# Side-chain replacements in a minibinder against bacterial thioredoxin

The target is bacterial thioredoxin, with the sequence: MTASAGSKVLEISDANFASEVLQSPLPFLLDLAAEWCGPCKALAPLVGELADTYAGKVRFGSLDIDSNPEVPTRYQVRSIPTLLLFHQGEVVGQLIGAHPRPRLVALLEKAL

The starting minibinder has the sequence: SERERLRRFFVELMREMAEKYGVKFDEERAKKVFEIAYRYLREEGIEPSEENFRKYAGRFFFVYRAGIDYEDFLKMLQ

Folding the sequences together gives this model.
Amino acid sequence: MTASAGSKVLEISDANFASEVLQSPLPFLLDLAAEWCGPCKALAPLVGELADTYAGKVRFGSLDIDSNPEVPTRYQVRSIPTLLLFHQGEVVGQLIGAHPRPRLVALLEKAL
Amino acid sequence: SERERLRRFFVELMREMAEKYGVKFDEERAKKVFEIAYRYLREEGIEPSEENFRKYAGRFFFVYRAGIDYEDFLKMLQ
């Protein structure tokens, strides 16, 4: 199965995290989530909208913590959804929980 | 008892997952998470069983790894 041509939110796994996120030439916003998480599903459309808005300035991805426990363990993620903003291989900001758009914009601006 | 048997099964499931993902295994933590998992399944109308513990293992392993209690787990389910 191929990824959707219209999706700007990359599928991140433990296997591609280093190459796609840590080695990203742009800031990278990572959404840690799971299918069973109601607030995660509520947040996802906003993350998708922001991926369109910040195209070319920030890269976006989503990681399923059920099948990819290494990344959430490494960054001590204790609650989902959690947004981690990476820049030059380092976490430069985070949001824990689902938040309205202005809070996500404020997070993204930390790397710009 | 059946509950005790299921507890032993669940603890081994958490051991398997901890080994698979390179997480240090803590048997007492696994036992605490069993109580959370058992309660969760019962309250959702899902029978606690080996099959269902495996089916939902990802979310229970997150609870195990994150070290969160039942109330915090429920907040993520809404």

All structures here are models, and every effect on binding is a computed estimate that no experiment has checked.

## The surfaces around target R78 and P69

The first candidate, A66K+Q78H, ranks worse than the starting design. In helix 3 of the binder, A66 rests against target R78 and hydrogen-bonds to it through the backbone, whereas K66 only grazes it. A long, positive side chain may be unwelcome beside an arginine. At the binder's C-terminus, Q78 brushes target G38 and P39, and H78 finds no lasting partner. Helix 1 gains packing on target P69 and T73, and binder F62 on W36, but helix 4 loses part of its hold on W36, G38 and S79. Neither replacement can be blamed individually, and the start remains the running best.

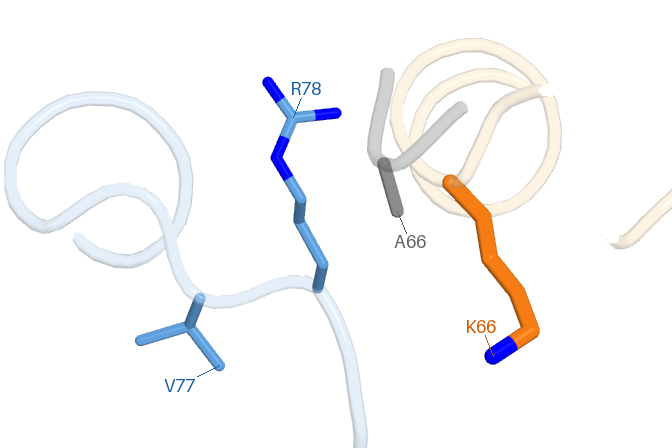
A66K beside target V77 and R78, with the old side chain in gray, the new one in orange and target residues in blue. These views use one predicted model apiece and draw its polar contacts as dashes; the text follows the consensus of the predictions, so the two can differ.

R3K+L74E gives a better predicted binder and becomes the running best. Binder position 3, in helix 1, and position 74, in helix 4, have no persistent contact with the target before or after, so the contacts do not explain the gain. Exchanging leucine for glutamate could suit a solvent-facing site, but the two replacements are not tested separately.

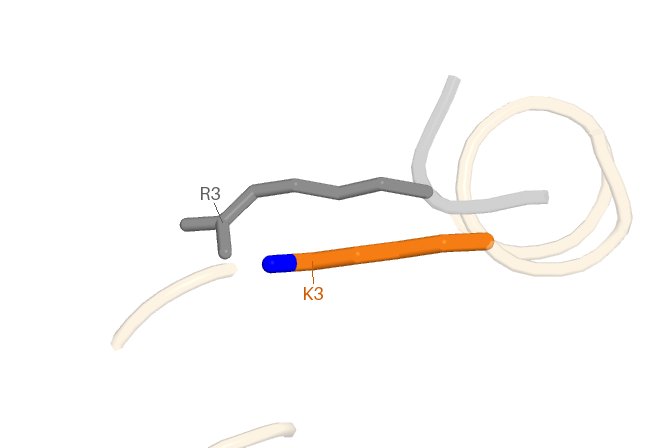
R3K, with no target residue near enough to be drawn.

With Y21M+F73M, the design scores below the running best. In helix 1, M21 keeps the tyrosine's packing on target P69 and E70 and adds T73, while binder K20 forms a salt bridge with E70. In helix 4, however, M73 loses the contact that F73 makes with target W36, and binder F61 and A66 lose their packing on P69 and R78. The missing ring beside the tryptophan is a plausible cost, although the pairing leaves this uncertain.

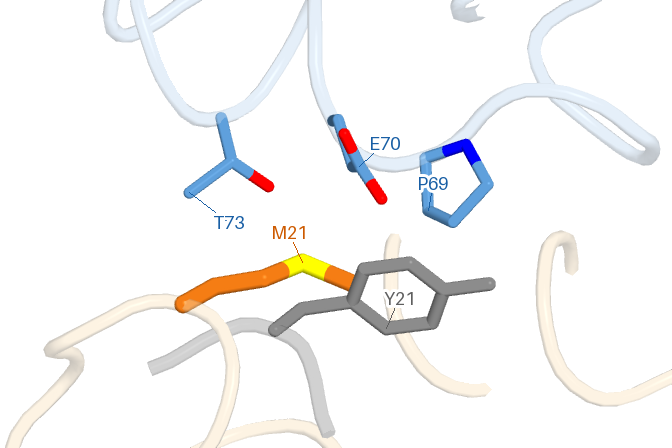
Y21M with target P69, E70 and T73.

## Helix 3 and the residues that follow it

R59Y ranks far worse than the running best. Binder R59, in helix 3, lies against target W36 and engages D66 through both a salt bridge and a backbone hydrogen bond. With tyrosine there, the model finds no reliable placement for the binder. Arginine can lay its flat, charged end against an aromatic ring while pairing with a carboxylate, and a neutral tyrosine presumably cannot fill both roles.

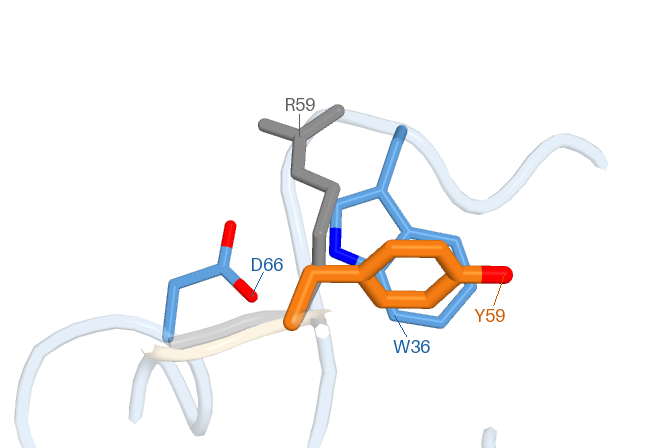
R59Y laid onto the earlier design's pose, with target W36 and D66.

K75S leaves the ranking essentially unchanged and is not retained. Lysine and serine at this helix 4 position both merely skim target P39, which suggests that neither the length nor the charge of the side chain matters much here.

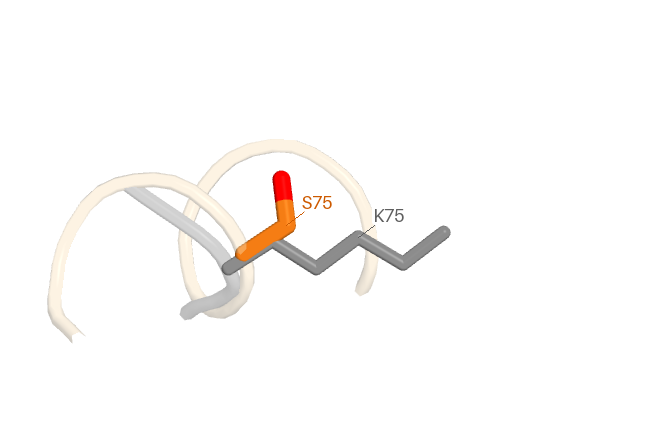
K75S, with no target residue within drawing distance.

The candidate R59E+A66S is a much poorer predicted binder. Its position on the target is too uncertain for new contacts to be read. Glutamate would put a negative charge where binder R59 pairs with target D66, making repulsion a likely cause. Serine also adds a hydroxyl where binder A66 meets target R78, and its share in the decline is unknown.

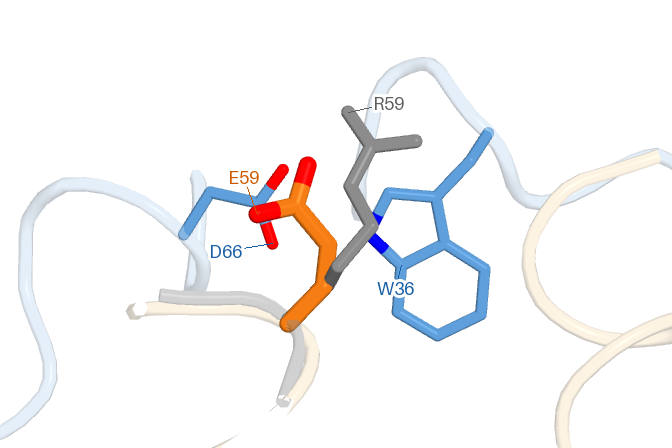
R59E superimposed on the earlier design's pose, beside target W36 and D66.

I68N scores about level with the running best, which stays in place. Binder I68, in the loop after helix 3, touches target R78 only lightly, and asparagine gives up that contact. Elsewhere, binder M17, Y21 and R59 gain packing on target P69, T73 and D66, respectively, while binder F61 leaves P69 and the backbone hydrogen bonds to D66 and G38 disappear. These shifts may offset one another.

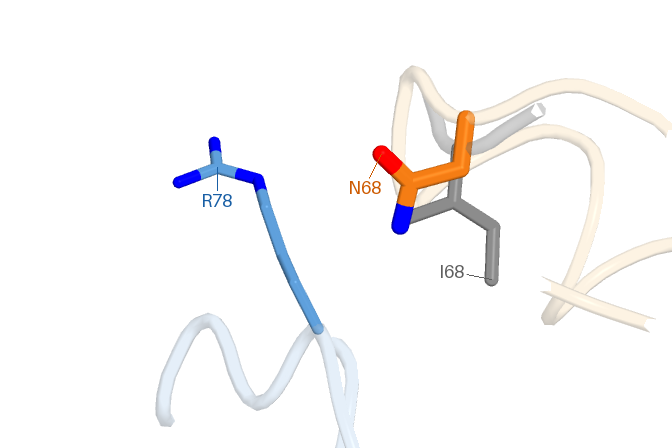
I68N near target R78.

F62L scores far below the running best. From helix 3, binder F62 packs among target W36, I65, R78 and S79, and the leucine variant has no dependable bound arrangement. Leucine is also hydrophobic, so the site appears to need more than a nonpolar group, probably the reach and broad face of an aromatic ring.

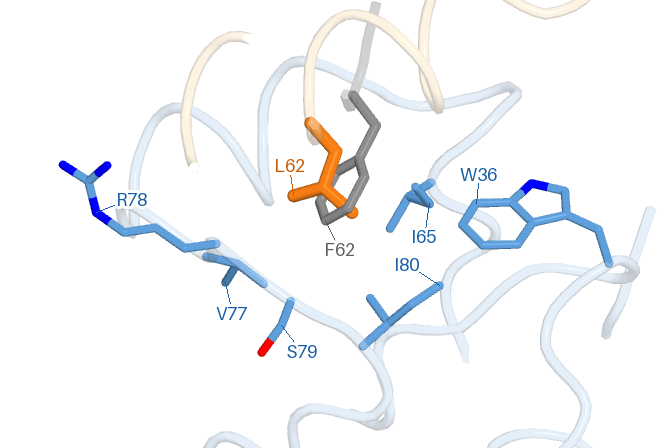
F62L with target W36, I65, V77, R78, S79 and I80.

R65Y also ranks far worse. Binder R65, further along helix 3, packs against target P72 and T73 and hydrogen-bonds to T73 and the backbone of V77. The tyrosine variant cannot be placed on the target with confidence. A rigid ring bearing a single hydroxyl seems a poor substitute for a flexible side chain that donates hydrogen bonds in several directions.

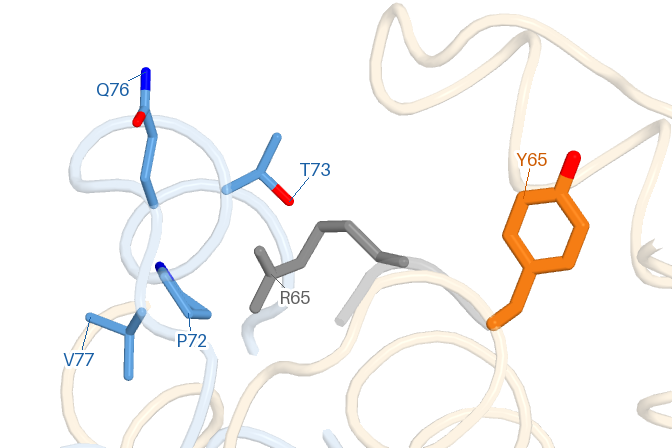
R65Y overlaid on the earlier design's pose, with target P72, T73, Q76 and V77.

## The binder loop and the target segment from P69 to R78

I68L produces a better predicted binder and is carried forward with R3K+L74E as the running best. Like isoleucine, leucine makes only glancing contact with target R78. Binder R59 loses its backbone hydrogen bond to target D66, and binder M76 its packing on I80, so the contacts offer no reason for the improvement. The differently branched side chain may suit the binder's own loop better.

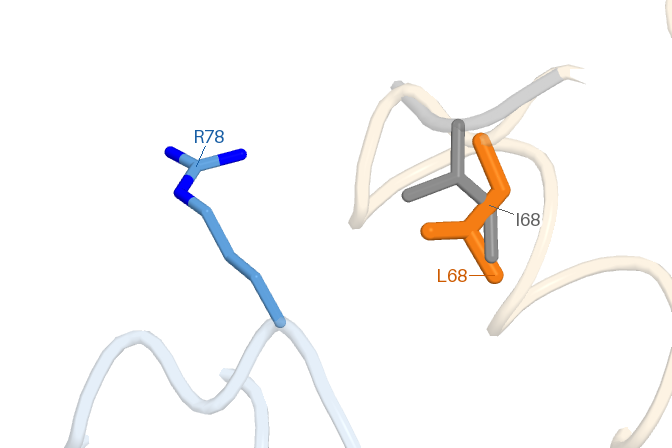
I68L beside target R78.

L68V ranks far worse than the new running best. Valine still grazes target R78, and the contacts lost with I68L return. Binder F62 gains target V77 but loses W36, which may reflect a shift in how the ring sits. Size or polarity alone cannot account for this position, since asparagine performs about as well as isoleucine. An indirect effect through the loop's shape is possible.

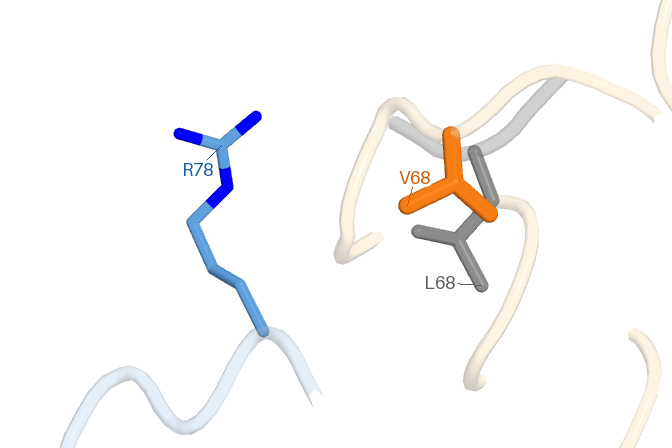
L68V next to target R78.

Although R65K preserves the positive charge, it yields a much poorer predicted binder. In the running best, binder R65 hydrogen-bonds to target T73 and to the backbone of P72 and V77, and packs on T73. Lysine keeps the bond to T73 but otherwise bonds to the backbone of P69, and binder F62 again loses target W36. Together with the tyrosine result, this suggests that the site depends on arginine's branched guanidinium group to bridge P72 and V77.

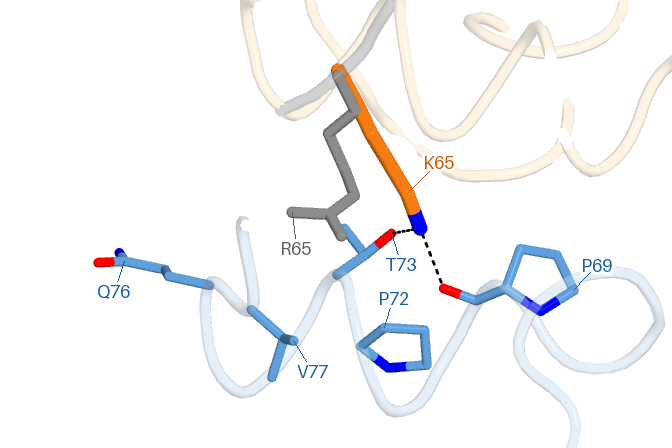
R65K among target P69, P72, T73, Q76 and V77.

A66V scores below the running best. Valine keeps the packing on target R78 and makes a backbone hydrogen bond to it, which alanine lacks in the current model, but binder F62 loses target W36 and I80. The extra bulk, a helical turn from F62, may disturb the seating of that ring. A preference for alanine also fits the earlier lysine and serine candidates, though only valine is tested alone.

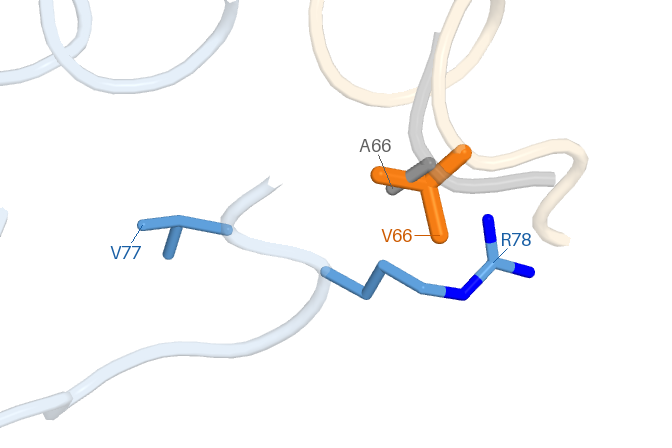
A66V with target V77 and R78.

## The surface around target W36

Y21M+L77F ranks far worse than the running best. As before, binder M21 extends its packing from target P69 and E70 to T73, and binder M17 reaches P69. In helix 4, F77 still lies against target W36 but lacks the backbone hydrogen bond that L77 makes to G38. Binder M76 loses its bond to G38 too, and F62 loses W36 and I80. The ring may displace the end of helix 4, but Y21M appears in both this and an earlier poorer candidate and could contribute.

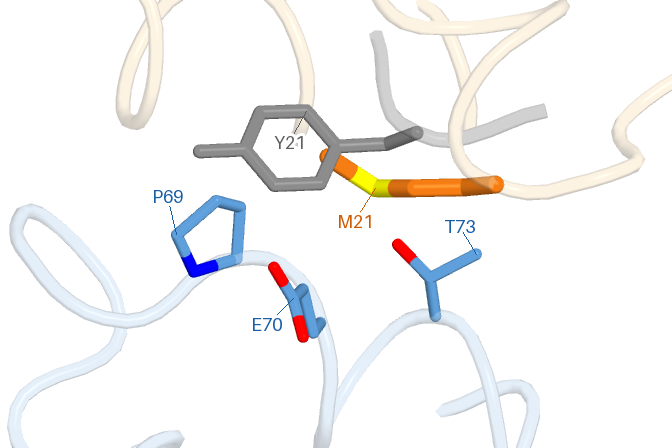
Y21M in the Y21M+L77F candidate, with target P69, E70 and T73.

L77R scores above the running best and takes its place. Arginine retains both the packing on target W36 and the backbone hydrogen bond to G38, so the contacts do not distinguish it from leucine. Its long side chain may cover the tryptophan while leaving a charged tip accessible to water, and a cation–π interaction is also conceivable.

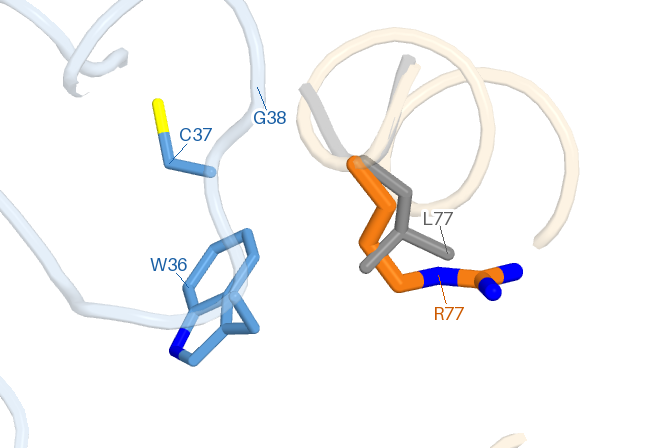
L77R beside target W36, C37 and G38.

R59H is a far poorer predicted binder than this running best. Binder R59 now forms salt bridges with target E35 and D66 and packs on W36 and D66. Histidine keeps the packing and hydrogen-bonds to W36 and D66, but the salt bridges are gone. As with tyrosine and glutamate, the likely deficit is a positive charge that reaches the acidic residues, since histidine is shorter and mostly neutral at physiological pH.

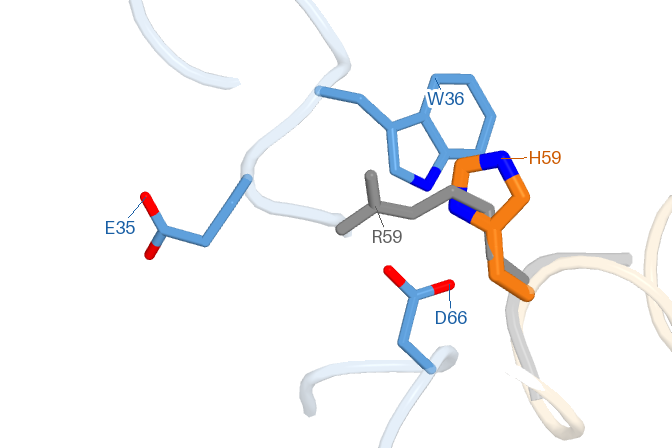
R59H with target E35, W36 and D66.

## The interface as a whole

The best design overall carries R3K+L74E+I68L+L77R. It ranks far better than the start, and its interface is predicted with confidence.

Its sequence is: SEKERLRRFFVELMREMAEKYGVKFDEERAKKVFEIAYRYLREEGIEPSEENFRKYAGRFFFVYRAGLDYEDFEKMRQ

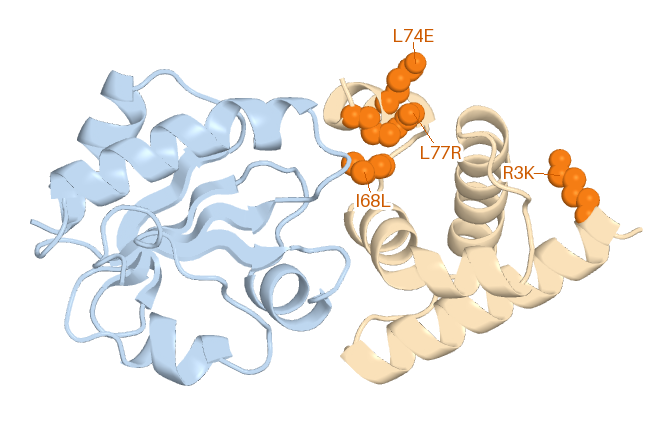
The final complex, with the target in pale blue, the binder in pale orange and the side chains that differ from the start as orange spheres.

The predictions favor a binder whose helix 3 carries the interface. Position 59 calls for arginine, to lie on target W36 and pair with E35 and D66. Position 62 calls for phenylalanine, packed among target W36, I65 and R78 to I80. Position 65 calls for another arginine, to hydrogen-bond with target T73 and the backbone of P72 and V77. Alanine at position 66 fits best against target R78.

Around this core, binder Y21 and F61 cover target P69, while binder F73, M76 and R77 pack on W36, with the backbone of M76 and R77 bonding to G38. The predictions also favor leucine at loop position 68 and the pairing of K3 with E74, for reasons the contacts do not reveal, and position 75 accepts either lysine or serine.

The changes to avoid, according to the models, are loss of the positive charge at binder position 59, leucine at 62, lysine or tyrosine at 65, extra bulk at 66 and valine at 68. Additional contacts from helix 1 do not by themselves signal a better design. The gains here come from positions away from or at the edge of the interface, with the central side chains of helix 3 left intact.